# Reading the mutants of a minibinder against arsenate reductase

The target is a bacterial arsenate reductase.

Target sequence: MDQITVYEKPTCTTCRNLFVLLKEEGVDFEKVDYHVLGLRTEEVKDILAKTGLSARDVLRRREPVYKELDLGNRDLSEDELVALMVEHPALLERPIVLKGDRGVLARPIDKVRELF

Starting minibinder: MTKKEAIKILKKLYKDFKKTKSEKEAEKIVKFVKERVKDEDGDYSESDIYDYIYDSVEGQPGAFDELVEMFEKYVQ

Modelled complex:
Amino acid sequence: MDQITVYEKPTCTTCRNLFVLLKEEGVDFEKVDYHVLGLRTEEVKDILAKTGLSARDVLRRREPVYKELDLGNRDLSEDELVALMVEHPALLERPIVLKGDRGVLARPIDKVRELF
Amino acid sequence: MTKKEAIKILKKLYKDFKKTKSEKEAEKIVKFVKERVKDEDGDYSESDIYDYIYDSVEGQPGAFDELVEMFEKYVQ
Repeated sequence: MDQITVYEKPTCTTCRNLFVLLKEEGVDFEKVDYHVLGLRTEEVKDILAKTGLSARDVLRRREPVYKELDLGNRDLSEDELVALMVEHPALLERPIVLKGDRGVLARPIDKVRELF
Repeated sequence: MTKKEAIKILKKLYKDFKKTKSEKEAEKIVKFVKERVKDEDGDYSESDIYDYIYDSVEGQPGAFDELVEMFEKYVQ
């Protein structure tokens, strides 16, 4: 049985409500507090591959660093954006849920049901 | 400003935000909270406060109540 892994932040209400949904469905999962643990390039690339999303699809545009680096006005490659998320983990949107070779950005949280 | 008065203002700003959902109204809330709660007292970065605000209108209606609860706990 593939391990369900959730990239999350403890202060994120959407993350906490997702955990309630998963617990109510009887689904075991592991949390990755990537704000504390950091992100590796391979992790971010794995997330994008499994979710089918682009780097820009998972950027948090309201982050202070997004404005500081003027990311909305720069023509950056996927690899450059990945490197920025590794350097600034707060840029990665959450919750992201991975299972086997699939994943979703759980916004809305019901998207996680695609992985059941 | 008393704690009770501060909470009342926060709720008023949120009521105004809900009408338009504009970034300008969201920024007023973020600024108000940041002026009165230190980052060092908890995980209340500007980004966290934006999360509470936008989550509350993007499918997580209890998120604003969580912001108020944390604000009340740490406001000086």

All structures and outcomes here come from computation, and none has been measured in an experiment.

## 1. D48P

What happens when proline replaces Asp48 in the binder's third helix? D48P is a poorer predicted binder than the starting design, which remains the running best. Asp48 forms a salt bridge with target Lys9 and a hydrogen bond to target Thr11, whereas the mutant has no reliable placement. Proline both removes the charge and tends to disrupt helices, so either effect could be responsible.

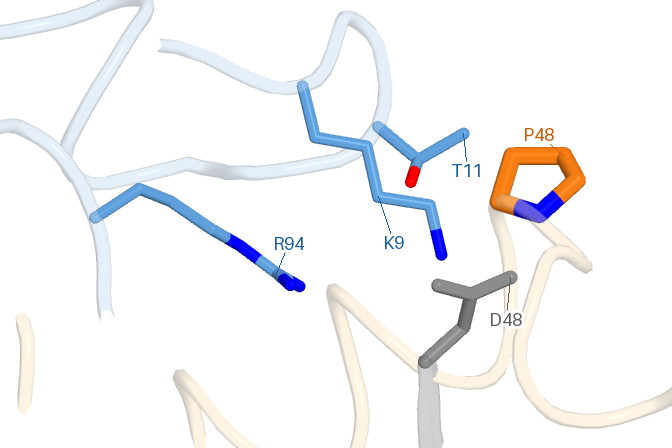
D48P laid onto the earlier pose near target Lys9, Thr11 and Arg94, with the old side chain gray, the new one orange and target residues blue. Dashes in these pictures mark polar contacts in a single prediction; only those that persist from model to model count as bonds in the text.

## 2. D55N

How does the design take a neutral amide in place of Asp55, further along that helix? D55N underperforms in silico and is set aside. The aspartate pairs with target Arg107, a salt bridge that asparagine cannot make. The mutant's bound arrangement is uncertain, however, so the contacts cannot tell us whether the trouble is the missing charge or the amide itself.

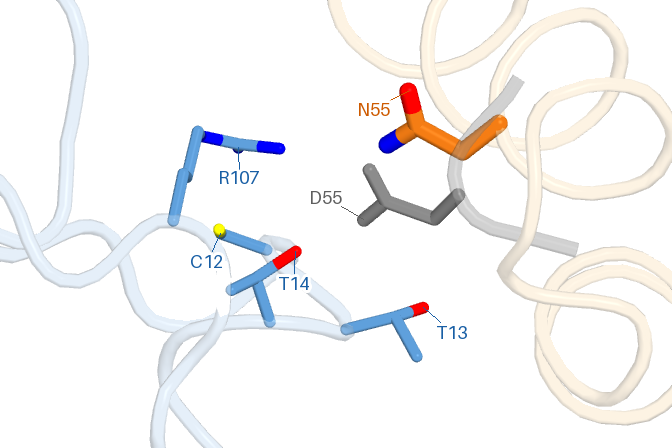
D55N with target Cys12, Thr13, Thr14 and Arg107.

## 3. D51P

And what of proline at binder position 51, between those two sites? Predicted affinity is lower for D51P, so the starting design stays. Asp51 makes salt bridges to target Arg60 and Arg94, and the model cannot dock the mutant with confidence. Losing the carboxylate probably hurts, though a distorted third helix may contribute.

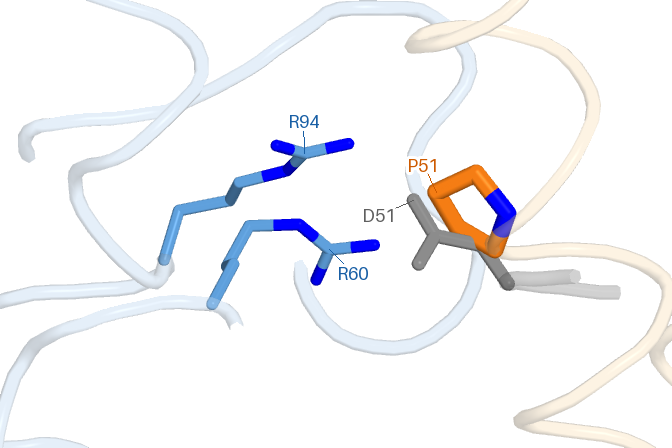
D51P beside target Arg60 and Arg94.

## 4. Y52F

Does it matter if Tyr52, also in the binder's third helix, loses its hydroxyl? Y52F performs about the same in silico and is not carried forward. Either ring only grazes target Thr11, Thr13 and Arg16, which suggests that the hydroxyl has little to do in this pose.

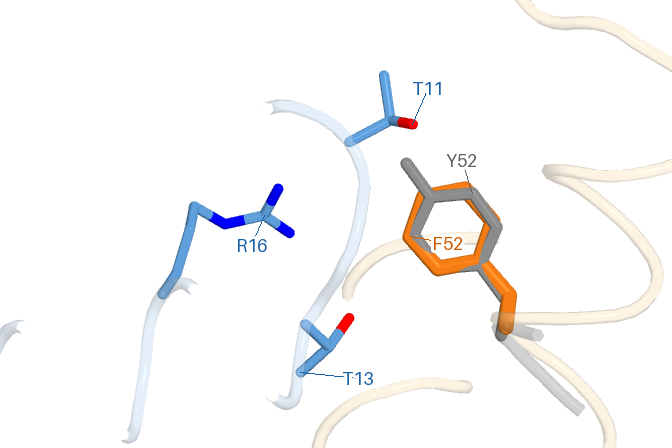
Y52F near target Thr11, Thr13 and Arg16.

## 5. E66H

What if Glu66, in the binder's fourth helix, becomes histidine? E66H outperforms the starting design in silico and becomes the running best. Glutamate makes a hydrogen bond to target Thr13 and a salt bridge with target Arg16. Histidine gives up the bridge, keeps a hydrogen bond to Thr13 and rests against both residues.

The binder also shifts. Its Ser47 settles against target Arg62 and Glu63, while its Asp48 trades the hydrogen bond to target Thr11 for a salt bridge with target Arg60. The benefit may come from this new seating as well as from the ring's own packing.

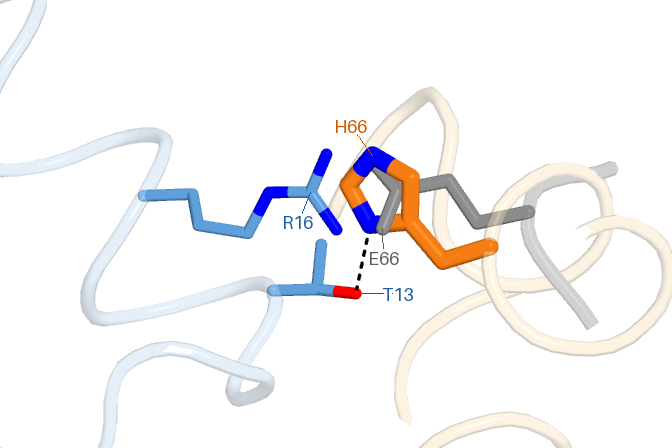
E66H with target Thr13 and Arg16.

## 6. Y52F

With His66 in the binder, how does phenylalanine fare at position 52? Y52F is now less likely to bind, by the model, and tyrosine stays. In the running best, its hydroxyl makes a hydrogen bond to the backbone of target Thr11, while phenylalanine merely brushes Thr11 and Thr13. Binder His66 also moves its packing from target Thr13 to Thr11. The shifted pose seems to have given the hydroxyl a job, so the same mutation now has a cost.

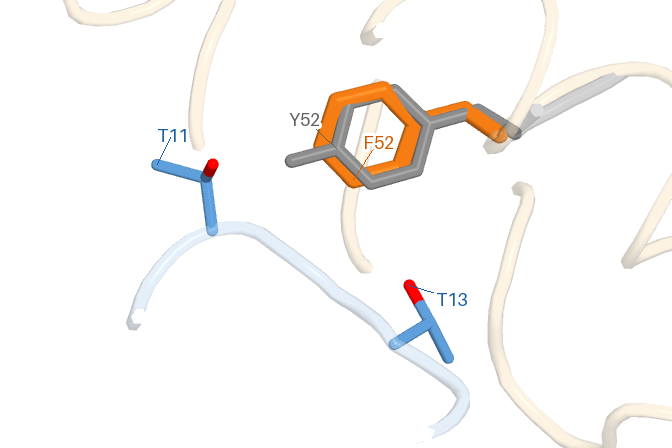
Y52F next to target Thr11 and Thr13.

## 7. D43N

What follows from turning Asp43, in the loop before the binder's third helix, into asparagine? D43N is a far poorer predicted binder and is dropped. Asp43 has only glancing contact with target Lys9 and Thr11, yet the mutant finds no dependable pose. Those contacts do not explain so large a loss. The carboxylate might shape the loop or help attract this positively charged patch.

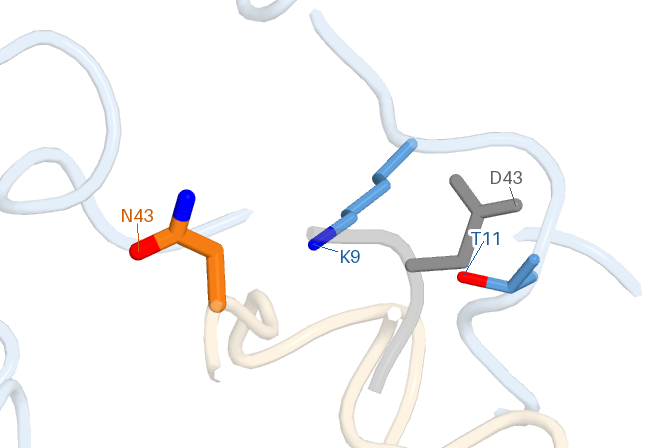
D43N laid onto the earlier pose, with target Lys9 and Thr11.

## 8. D48Q

How does glutamine, which sits comfortably in helices, do at binder position 48? Predicted affinity is far lower with D48Q, and the running best is unchanged. Asp48 now forms salt bridges with target Lys9, Arg60 and Arg94, despite lying near the negative charge of target Glu63. The mutant cannot be placed reliably. A longer, neutral side chain is presumably a poor match for that cluster of positive charges.

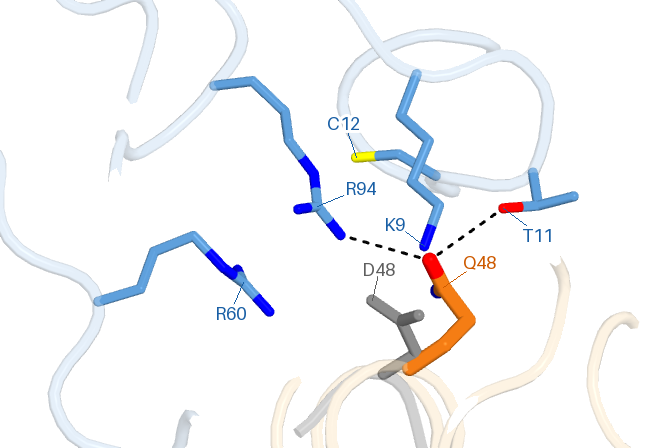
D48Q among target Lys9, Thr11, Cys12, Arg60 and Arg94.

## 9. S45T

What does an added methyl group do at Ser45, in the binder's loop? S45T is a better predicted binder and joins E66H in the running best. Serine hardly reaches target Glu63, but threonine makes a hydrogen bond to it, perhaps because its branched side chain holds the hydroxyl in a suitable orientation. The gain comes even though binder Asp51 moves near the like charge of target Glu93 and binder Pro61 loses a backbone hydrogen bond to target Asn17.

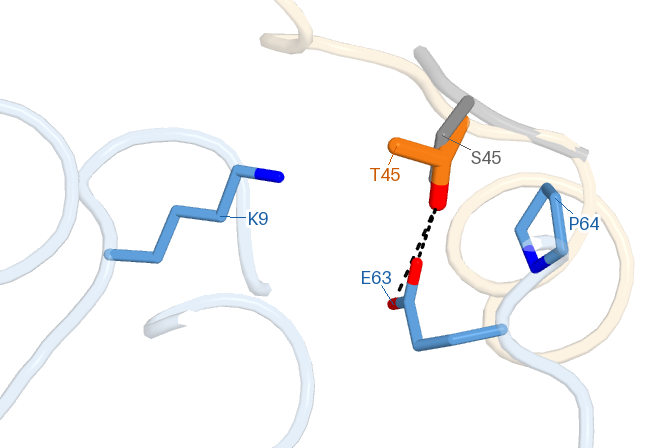
S45T with target Lys9, Glu63 and Pro64.

## 10. Y52Q

Suppose binder Tyr52 exchanges its ring for a flexible amide: what then? Y52Q underperforms the running best in silico and is not kept. Glutamine bonds to target Thr13 instead of the Thr11 backbone. Binder Met70 gains packing against target Thr11, but several binder-to-target contacts disappear: Asp43 to Lys9, Asp51 to Arg94 and Ala63 to Thr13. Together with the phenylalanine result, this suggests that the present pose favors a hydroxyl held out on a rigid ring.

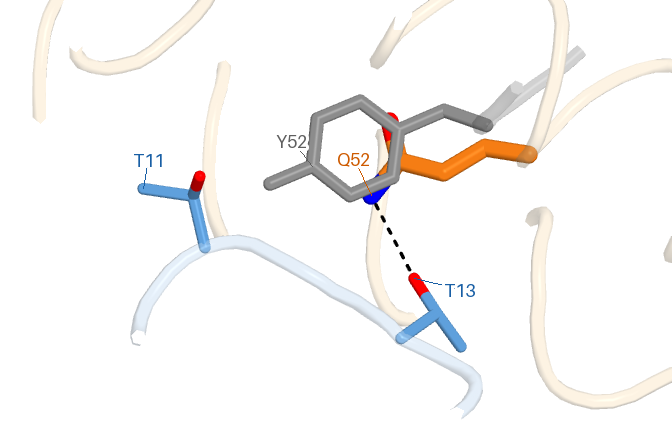
Y52Q beside target Thr11 and Thr13.

## 11. G62N

What comes of giving Gly62, in the binder's fourth helix, an asparagine side chain? G62N is far more likely to bind, by the model, and the running best becomes S45T/G62N/E66H. Glycine has no lasting contact with the target, whereas asparagine forms a hydrogen bond to Asn17 on a target helix. Amides pair well because each can donate and accept hydrogen bonds. Replacing a flexible glycine may also steady the binder's backbone.

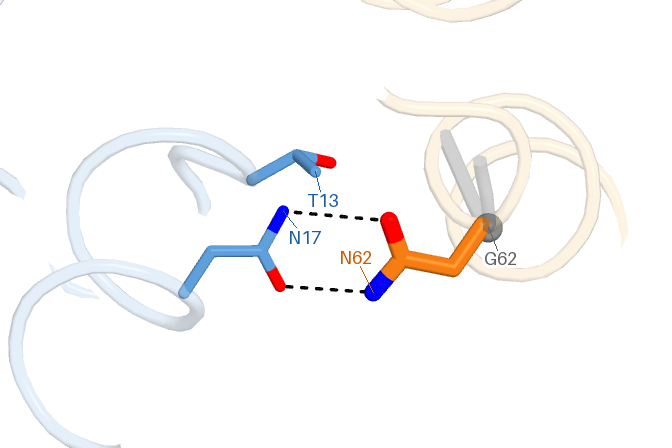
G62N near target Thr13 and Asn17.

## 12. Y44D

How does an acid compare with the aromatic ring at binder loop position 44? Y44D leaves predicted affinity about level, so Tyr44 is retained. Tyrosine lies against target Thr11, while aspartate forms a salt bridge with target Lys9.

Elsewhere, binder Glu23 switches from target Arg62 to Lys67, and binder Glu46 meets target Pro64. The backbones of binder Gly42 and Asp43 release target Lys9, and Asp43 approaches the like charge of target Glu68. Gains and losses appear to cancel.

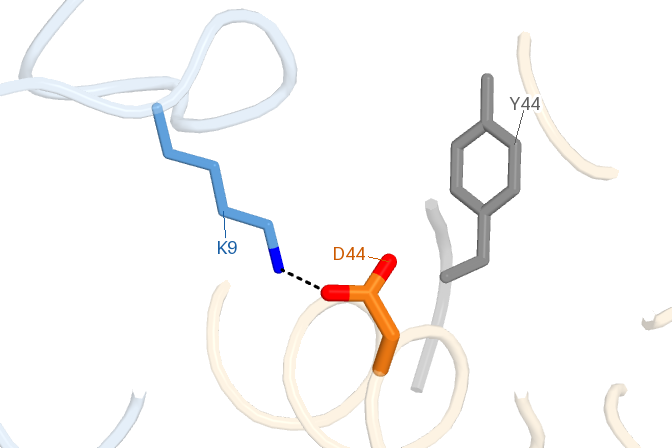
Y44D with target Lys9, the old binder laid onto the new pose.

## 13. T45I

What if binder Thr45 becomes isoleucine, also branched but nonpolar? T45I is a poorer predicted binder, and threonine stays. The hydrogen bond from this position to target Glu63 vanishes, and isoleucine finds no stable partner, although binder Ser47 now bonds to that glutamate. Binder Glu23 also loses target Arg62, and the loop backbone loses target Lys9. Comparing serine, threonine and isoleucine suggests that branching helps here when it comes with a hydroxyl.

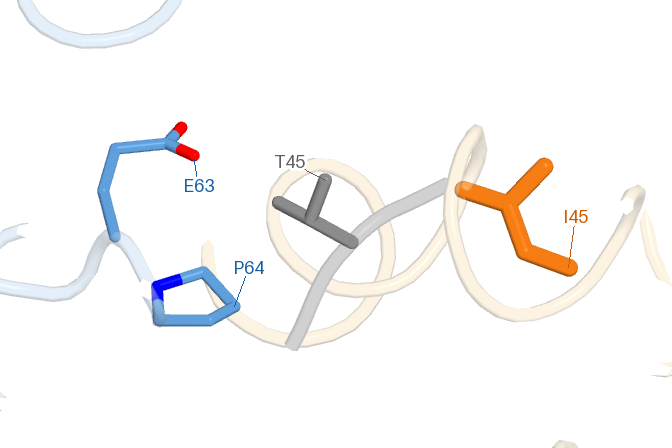
T45I beside target Glu63 and Pro64.

## 14. D48N

Where does asparagine, nearly the same size as aspartate, stand at binder position 48? D48N underperforms by a wide margin in silico and is discarded. Salt bridges with target Lys9, Arg60 and Arg94 give way to hydrogen bonds with target Lys9 and Thr11. Binder Glu58 replaces Glu23 as the partner of target Arg62, and the loop backbone again lets go of target Lys9. Since proline, glutamine and asparagine all fall short, the negative charge is probably what this site rewards.

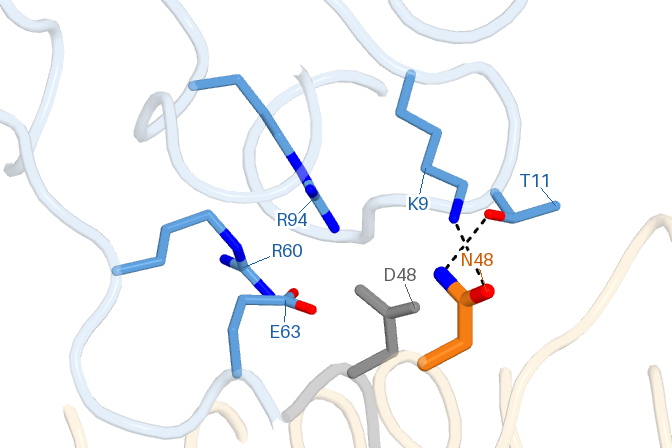
D48N among target Lys9, Thr11, Arg60, Glu63 and Arg94.

## 15. D51Y

What does a large aromatic side chain do in place of binder Asp51? With D51Y, predicted affinity is much lower, and the running best holds. Tyrosine leans on target Arg60 and Arg62 and makes a hydrogen bond to the Arg62 backbone, but the salt bridges to target Arg60 and Arg94 are gone. Binder Ser47, Asp48 and Tyr52 gain contacts while Glu23, Gly42 and Asp43 lose some. Packing against arginines apparently cannot make up for balancing their charge here.

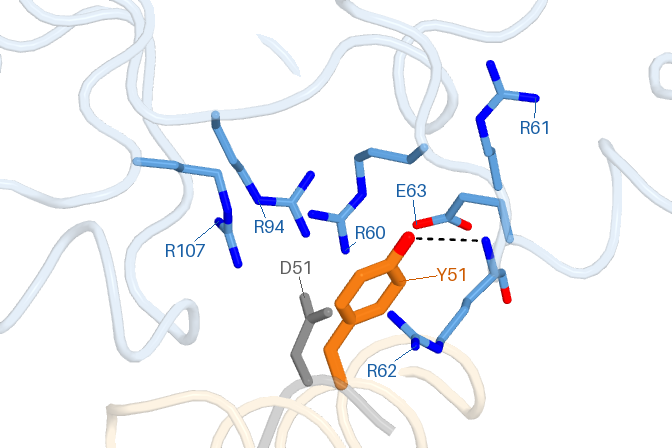
D51Y with target Arg60, Arg61, Arg62, Glu63, Arg94 and Arg107.

## 16. D55G

What happens if Asp55, in the binder's third helix, loses its side chain altogether? D55G is about as likely to bind as the running best, by the model, and is not adopted. Aspartate makes a hydrogen bond to target Thr14 and a salt bridge with target Arg107, and glycine keeps neither. Binder Ser47 gains a bond to target Glu63, while binder Asp43 loses one to target Lys9.

The Arg107 bridge therefore looks dispensable in this design. Asparagine was tried in the starting design, and the contacts do not explain why the two mutations fare differently.

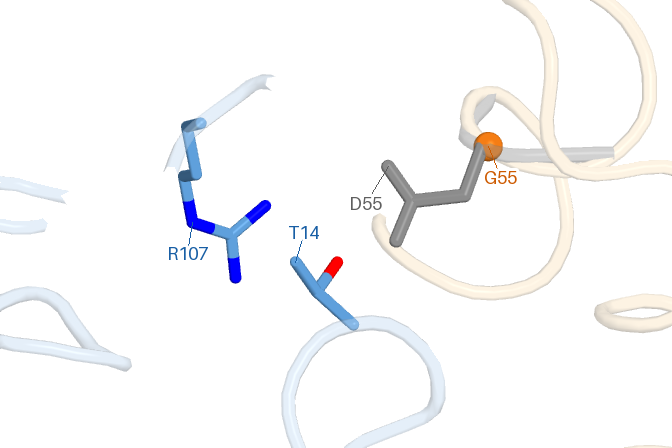
D55G near target Thr14 and Arg107.

## What the predictions favor

The best design overall is S45T/G62N/E66H, a far better predicted binder than the start, with a confidently modelled interface.

Its sequence: MTKKEAIKILKKLYKDFKKTKSEKEAEKIVKFVKERVKDEDGDYTESDIYDYIYDSVEGQPNAFDHLVEMFEKYVQ

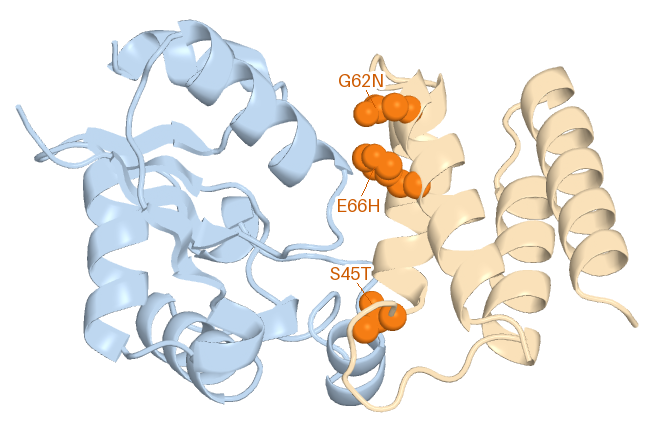
The whole final complex, with the target pale blue, the binder pale orange and the side chains of S45T/G62N/E66H as orange spheres.

The predictions favor short, acidic side chains at binder positions 48 and 51, facing the positive cluster of Lys9, Arg60 and Arg94 in the target's loops. They also favor aspartate at binder position 43, for reasons its contacts leave unclear.

Around this charged center, they reward well-placed hydrogen bonds: binder Thr45 to target Glu63, binder Tyr52 to the backbone of target Thr11, and especially binder Asn62 to target Asn17. At binder position 66, a histidine lying against target Thr13 and Arg16 is preferred to a salt-bridging glutamate. Binder positions 44 and 55 look more forgiving, tolerating aspartate and glycine respectively, although asparagine at 55 fares poorly in the starting design.

By the model, the changes to avoid in the binder are neutralizing Asp43, Asp48 or Asp51, putting proline into the third helix, and removing the hydroxyls of Thr45 or Tyr52 once they have partners on the target.